Researcher: The target is fatty acid binding protein 1-B.1 from Danio, and the binder is a nanobody.

The target sequence is: MPFSGKFELEKYEGWEEFMTAIGHQELLKKANDGKTQFEIQENGNDYCLTTRSGGKVLNNSFTIGQDTEIQMLSGDKVKTVVHKDGQKLKAALGNITLTWELLDENTLLITLSTADNVAYKRFSKRVA

The starting nanobody is: QVQLVETGGGLVQPGGSLRLSCTASGFISNFNITTWYRQAPGKQRELVAVIYVREGTTNYTDSVRGRFTISRDNTKNMVYLQMNSLKPEDTAVYYCNVFLNISWGQGTQVTVSS

Computed backbone of the complex, before any changes:
Amino acid sequence: MPFSGKFELEKYEGWEEFMTAIGHQELLKKANDGKTQFEIQENGNDYCLTTRSGGKVLNNSFTIGQDTEIQMLSGDKVKTVVHKDGQKLKAALGNITLTWELLDENTLLITLSTADNVAYKRFSKRVA
Amino acid sequence: QVQLVETGGGLVQPGGSLRLSCTASGFISNFNITTWYRQAPGKQRELVAVIYVREGTTNYTDSVRGRFTISRDNTKNMVYLQMNSLKPEDTAVYYCNVFLNISWGQGTQVTVSS
Repeated sequence: MPFSGKFELEKYEGWEEFMTAIGHQELLKKANDGKTQFEIQENGNDYCLTTRSGGKVLNNSFTIGQDTEIQMLSGDKVKTVVHKDGQKLKAALGNITLTWELLDENTLLITLSTADNVAYKRFSKRVA
Repeated sequence: QVQLVETGGGLVQPGGSLRLSCTASGFISNFNITTWYRQAPGKQRELVAVIYVREGTTNYTDSVRGRFTISRDNTKNMVYLQMNSLKPEDTAVYYCNVFLNISWGQGTQVTVSS
């Protein structure tokens, strides 16, 4: 199943639990991501990820296994390396893990998780 | 992991001012969401202030609103807490943190005493 495609956020879960686990429960009012679109261009080991949310556009480009800098939806920029394991891309953000996973040909799951497996999950449906 | 260094604490009289500084280094190369917390003896750590630099917004706990100002130097990974009109109840260890970091620095002690 190729990662390449366009996806639209369908649902999310675990936001409050995740924010509590990272010690930011007092910031819960910033959870809503209205309409969010996500585009992936996969070309060998090279990835270009585009997120469109609330009129903002976020672009990230990386090559599997090479040092990179990823800008998060929060606006923070993080140094990391993205690894690929089958249908899963994985990056460490300190003690937090970010993954992109194709659950099936039409479902993209993006997850932020703690070492104790508290997870914020975003389910997106392929639209193209 | 992110390394956080808080400085600028000290002993001041009621009504005095202090400016706390926070520097961050590590895997976050440019941070947007930055917080100040404090922990007084025998109390739990509480949020004092937050700045969302990209959004241009700030928020404060009620007991410090109008007296404390959080700000950021856009050319540095430095965040400040300007504390004016200090009161004995502001006595605490003050900690900064950034959104994705779950570890805490040593903090900086603020003591307000007559």

Where is the site?

Modeller: It spans a helical region of the target, including I22, H24 and L27, the strand around D76 to K79, and nonpolar residues such as L93 and I96. The nanobody's CDR1 runs along that strand, while CDR3 and part of the framework meet the helical region. Numbering is sequential along each chain, without an antibody scheme. All structures and binding effects here are computed predictions, not measurements.

Researcher: With the starting design as the reference, what about F27E in CDR1 with F99I in CDR3?

Modeller: This variant ranks far lower, with no reliable pose. Binder F27 normally rests on target V78, L93 and G94, and binder F99 on target M19, I22, H24 and S74. Both rings cover largely nonpolar surfaces, which a charge or a smaller side chain may suit poorly, but the two effects cannot be separated.

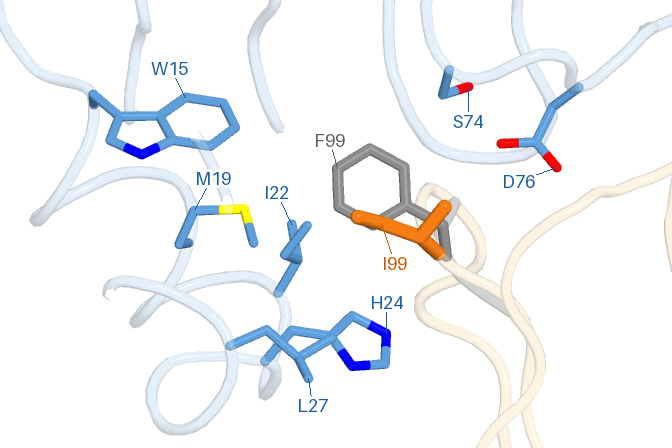
F99I beside target M19, I22, H24 and S74, with the old side chain gray, the new one orange and target residues blue. Throughout, dashed lines are the polar contacts of just the one model drawn; the text follows the consensus of the predictions, so the two can differ.

Researcher: And V98S, in CDR3?

Modeller: It is predicted to impair binding, and the docking becomes uncertain. Binder V98 only grazes target H24, so direct contacts explain little. Valine may instead support the loop's shape.

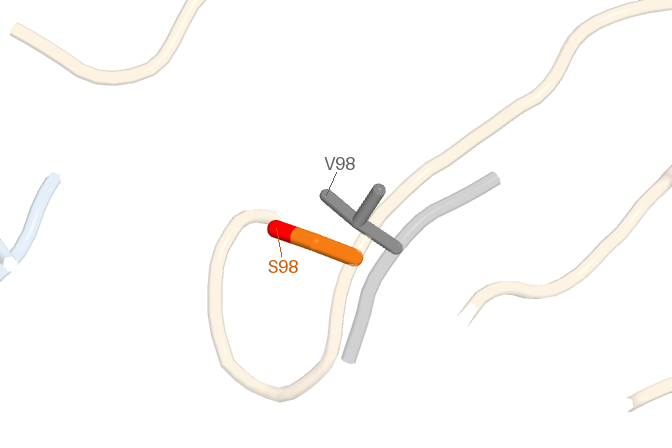
V98S, with no target residue close enough to be drawn.

Researcher: How does S29E in CDR1 fare?

Modeller: It scores below the reference. Binder S29 hydrogen-bonds to target E69 and the K77 backbone, and lies against K79. Glutamate keeps no consistent contact, although binder T35 gains packing on target L27. Repulsion from target E69 is a plausible cause.

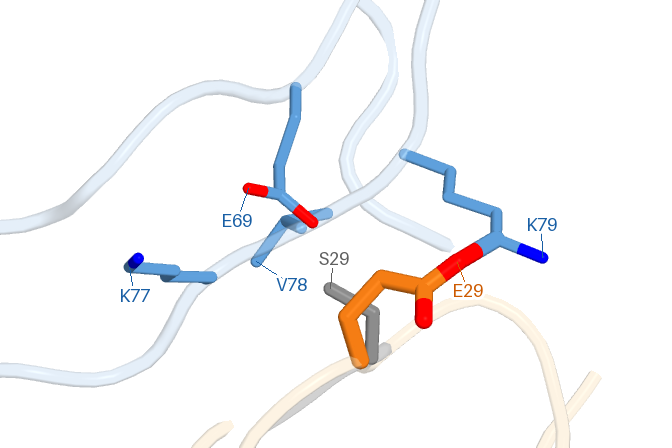
S29E with target E69, K77, V78 and K79.

Researcher: What does F27S do?

Modeller: It is expected to hurt. Serine keeps the backbone hydrogen bond with target K79 but loses the packing on V78, L93 and G94. That suggests the ring adds something backbone pairing cannot supply.

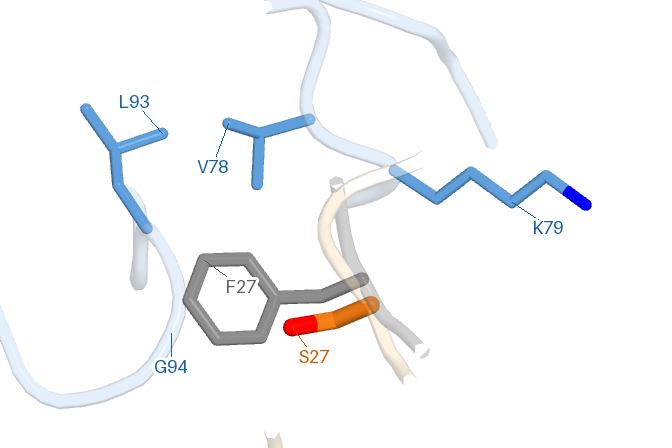
F27S with target V78, K79, L93 and G94.

Researcher: Take T35I in CDR1 together with E55Y in CDR2.

Modeller: The pair is inferior by the score and yields no dependable pose. Binder T35 only brushes target H24 and L27, and binder E55 is marginally in touch with target K56. Such light contacts leave the result unexplained, and neither mutation can be singled out.

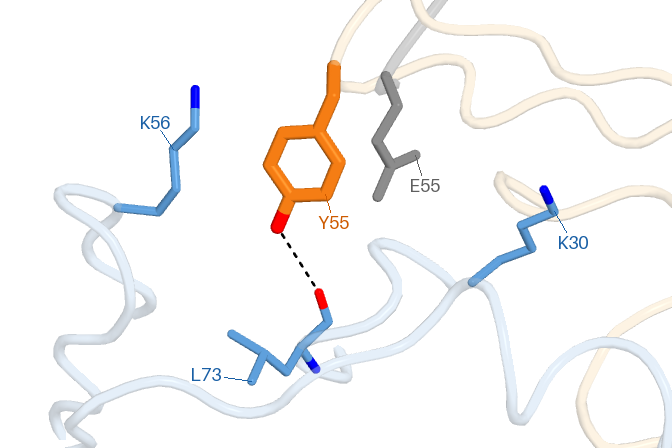
E55Y with target K30, K56 and L73.

Researcher: What about N30Y and T34Q, both in CDR1?

Modeller: Together they are predicted to improve binding, and this variant becomes the reference. Like the asparagine, binder Y30 pairs with the backbone of target K77 and packs against that residue. Position 34 has no lasting target contact before or after. Elsewhere, binder T35 and L47 gain packing on target L27. A ring might cover the lysine's hydrocarbon stem better, but this comparison cannot divide the credit.

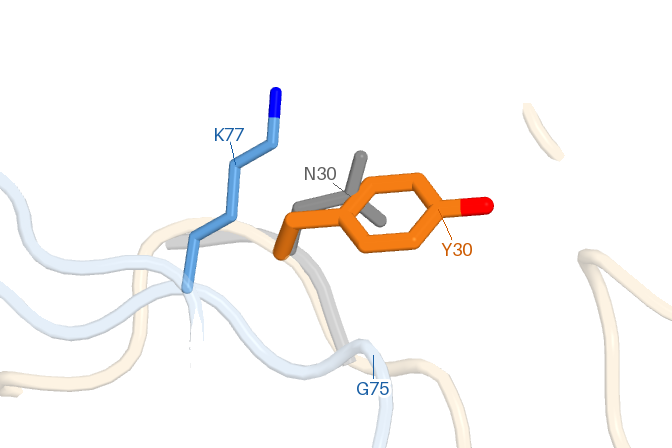
N30Y with target G75 and K77.

Researcher: From there, I28S with Y30N?

Modeller: That ranks lower. Binder I28 barely reaches target K77 and V78, whereas serine hydrogen-bonds to the K77 backbone. Binder N101 also gains a bond to target H24. However, position 30 stops packing on target K77, and binder S29 loses its bonds to K77 and its packing on K79. The new bonds apparently fail to offset a looser hold on the strand.

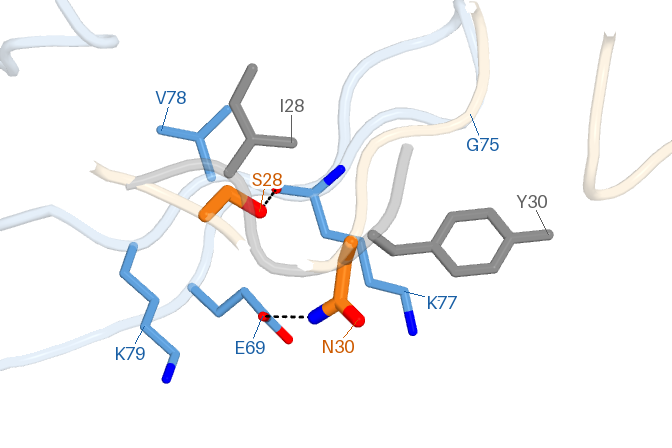
Y30N and I28S with target E69, K77, V78 and K79.

Researcher: And Y30N with its CDR1 neighbour F31Y?

Modeller: This combination scores below the reference. Position 30 keeps its backbone bond and packing with target K77, and either ring at 31 just skims target D76. The contacts offer no explanation, though this pair and the previous one both remove binder Y30.

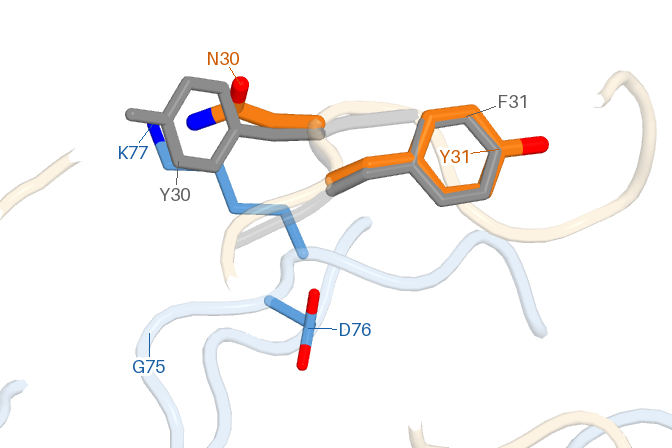
Y30N and F31Y with target G75, D76 and K77.

Researcher: What happens with I33R in CDR1?

Modeller: The mutation is expected to hurt. Arginine trades packing on target S74 for a salt bridge with E26 and packing on L27, keeping the backbone bond to D76. Meanwhile, binder T35 and Y37 lose packing on target L27 and H24 respectively, binder L47 loses its bond to target E26, and binder R54 nears the like-charged target K77. The salt bridge seems to cost more in surrounding contacts than it brings.

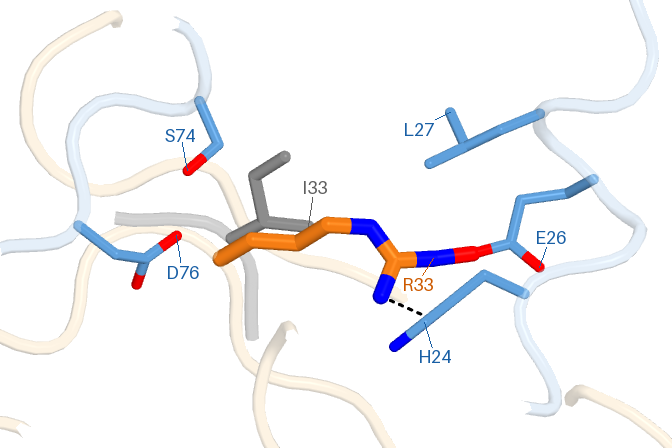
I33R with target H24, E26, L27, S74 and D76.

Researcher: How about S29F with Y52L in CDR2?

Modeller: They are predicted to impair binding. Binder F29 spreads over target E69 and K77 through K79, keeping the backbone pairing but losing serine's other hydrogen bonds. Binder L52 gives up tyrosine's faint contact with target L27. Binder I28 and R54 gain contacts, but binder L47 leaves target E26 and L27. The extra packing may not repay those losses, and either mutation could be responsible.

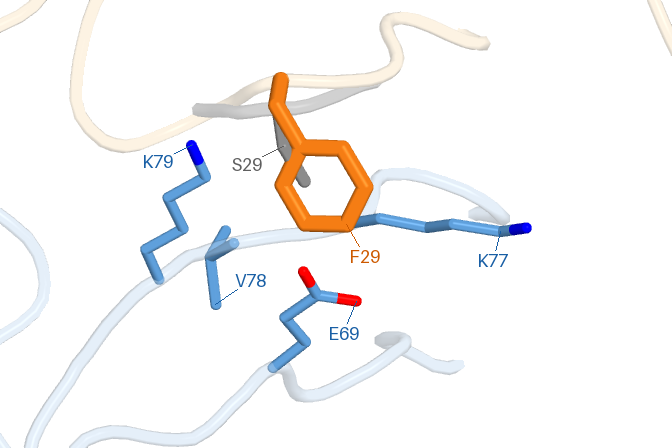
S29F with target E69, K77, V78 and K79.

Researcher: What does V98N give?

Modeller: A variant that ranks lower. In this reference binder V98 makes a backbone hydrogen bond to target H24, and asparagine retains it, so contacts do not account for the drop. As with serine, a polar side chain may support CDR3 less well.

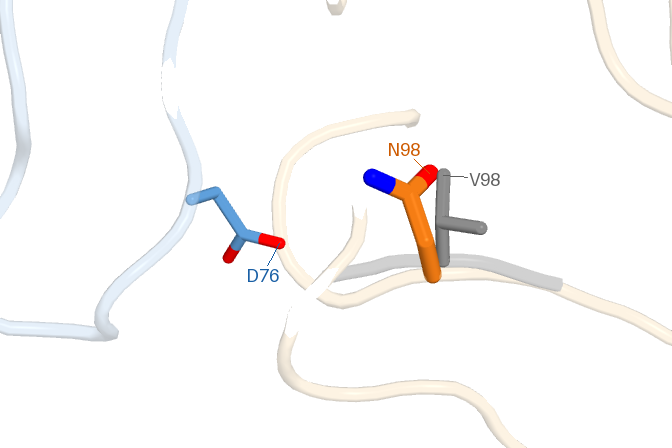
V98N with target D76.

Researcher: And Y30N alone?

Modeller: It is inferior by the score. Both residues pair with and pack on target K77, so the contacts show no clear cause. Since binder Q34 stays, however, this isolates a predicted benefit of tyrosine at 30. Whether Q34 contributes remains open.

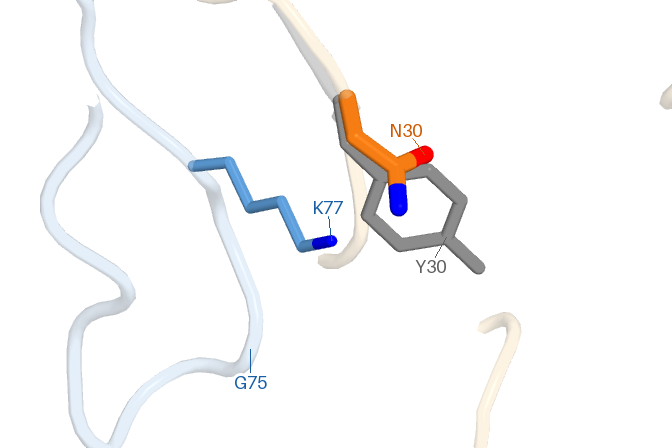
Y30N with target G75 and K77.

Researcher: What about L100E in CDR3?

Modeller: It scores far below the reference, and no trustworthy pose emerges. Binder L100 sits loosely by target M72, V78 and I96. A carboxylate would probably pay heavily for shedding water among these nonpolar residues, especially with target D76 nearby.

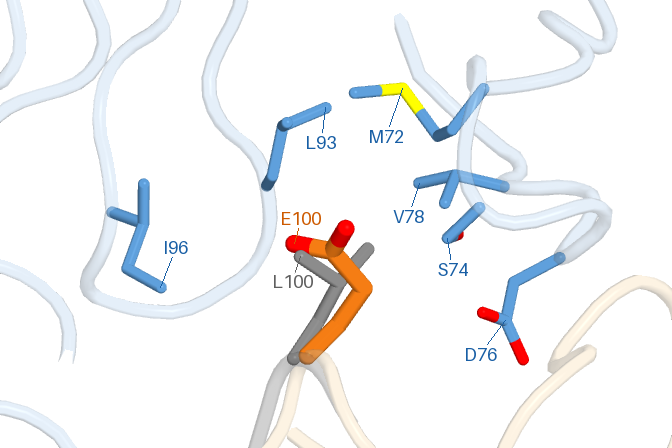
L100E, laid onto the earlier design's pose, with target M72, D76, V78, L93 and I96.

Researcher: How does F27G compare?

Modeller: It is expected to hurt. As with serine, the backbone bond to target K79 survives while packing on V78, L93 and G94 disappears. Binder I33 also loses its backbone bond to target D76. This again points to the ring as an anchor for CDR1.

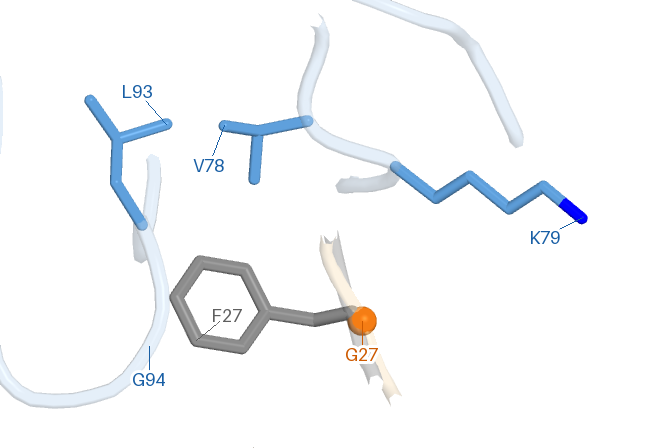
F27G with target V78, K79, L93 and G94.

Researcher: And I28Y in CDR1?

Modeller: That ranks higher and is carried forward as the reference. Where isoleucine hardly meets the strand, tyrosine packs on target D76 and V78. Binder N101 gains a backbone bond to target H24 as binder V98 loses its own. Binder S29 also drops a bond to target K77, and binder F99 its packing on target M19. The ring's greater reach plausibly outweighs these losses.

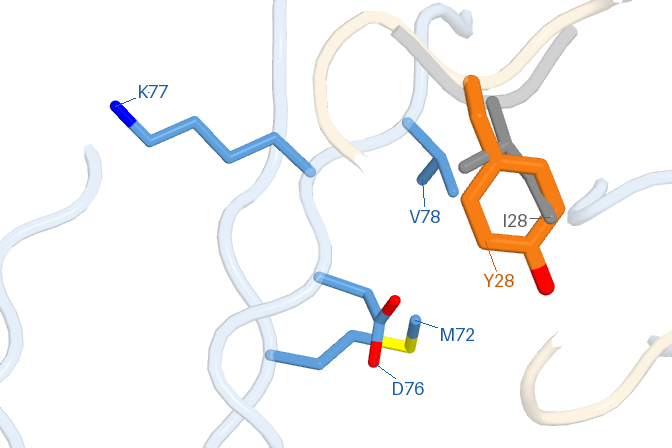
I28Y with target M72, D76, K77 and V78.

Researcher: What does N32Y in CDR1 do?

Modeller: It is predicted to impair binding severely. Binder N32 hydrogen-bonds to the backbone of target S74 and lies against G75 and D76. Tyrosine packs on these residues and keeps the backbone bond to D76, but loses the bond to S74. Binder S29 and F99 regain their lost contacts, to no avail. This turn in the target seems to need a compact hydrogen-bonding partner.

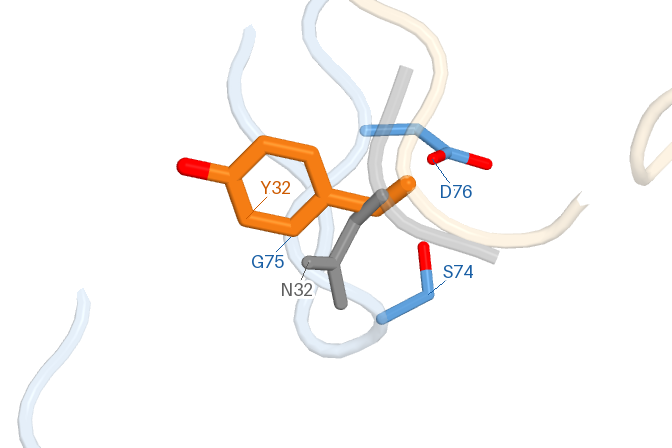
N32Y with target S74, G75 and D76.

Researcher: How about L100Y?

Modeller: It is superior by the score and becomes the reference. In the preceding reference, leucine packs on target F18 and M72. Tyrosine leaves F18 but contacts M72, S74, D76, L93 and I96, and hydrogen-bonds to S74. Binder V98 and F99 gain backbone bonds to target H24, which binder N97 and N101 release, and F99 packs on target M19. An uncharged ring with a polar tip appears to suit this nonpolar pocket and its polar rim.

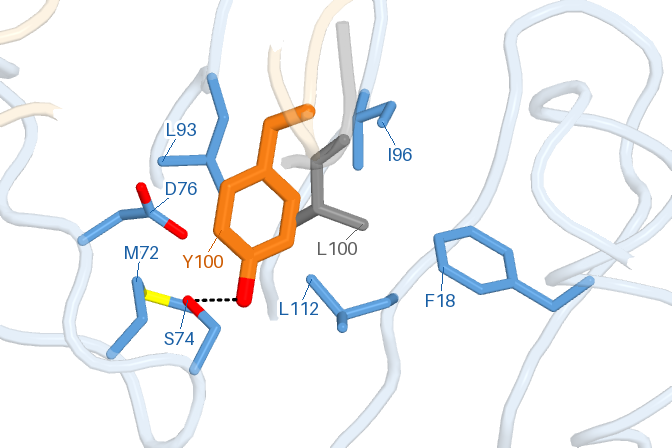
L100Y with target F18, M72, S74, D76, L93 and I96.

Researcher: And N32Y on this background?

Modeller: The variant ranks far lower, this time without a credible pose. Asparagine's fit against target S74, G75 and D76 again looks hard to replace with a bulky ring.

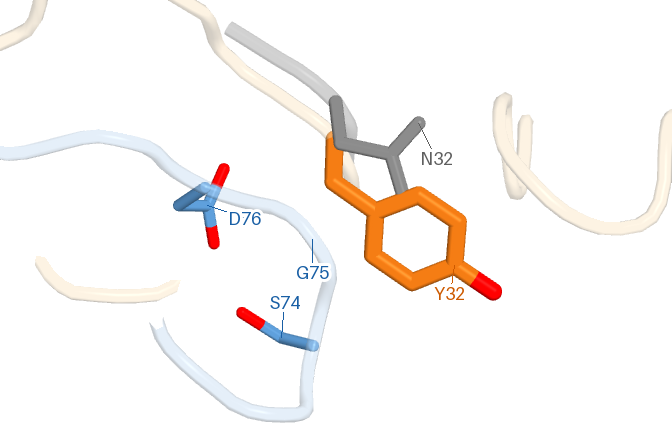
N32Y with target S74, G75 and D76.

Researcher: Which design is best overall, and what does this target want?

Modeller: The best carries I28Y, N30Y, T34Q and L100Y. It ranks far higher than the start, with a confidently predicted interface.

Its sequence is: QVQLVETGGGLVQPGGSLRLSCTASGFYSYFNIQTWYRQAPGKQRELVAVIYVREGTTNYTDSVRGRFTISRDNTKNMVYLQMNSLKPEDTAVYYCNVFYNISWGQGTQVTVSS

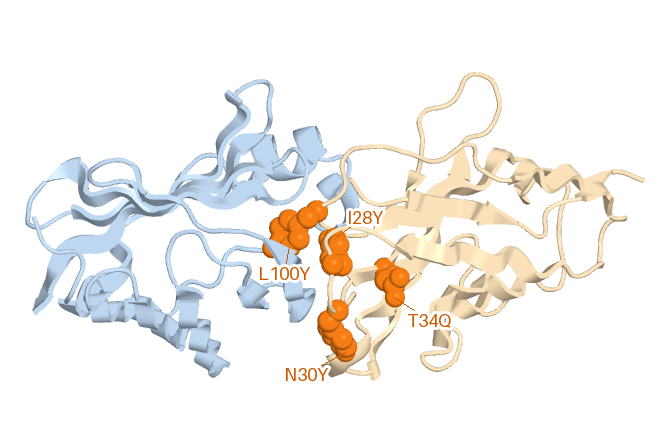
The final complex, with the target pale blue, the binder pale orange and side chains that differ from the start as orange spheres.

The predictions favor a CDR1 that pairs its backbone with the target's D76 to K79 strand and adds aromatic packing: binder F27 on target V78 and L93, binder Y28 on target D76 and V78, and binder Y30 on target K77. They favor small polar side chains at binder 29 and 32, hydrogen-bonding to target E69 and S74 respectively, and isoleucine over arginine at 33.

In CDR3 they favor valine at 98 and tyrosine at 100, which fills the pocket around target M72, L93 and I96. Binder F99, Y37 and L47 hold the helical region around target H24 and L27, though none is tested alone.

They argue against small residues at binder 27, glutamate at 29 or 100, a bulky ring at 32 and polar replacements at 98. A new salt bridge or extra packing offers no predicted gain here when it comes at the expense of well-placed existing contacts.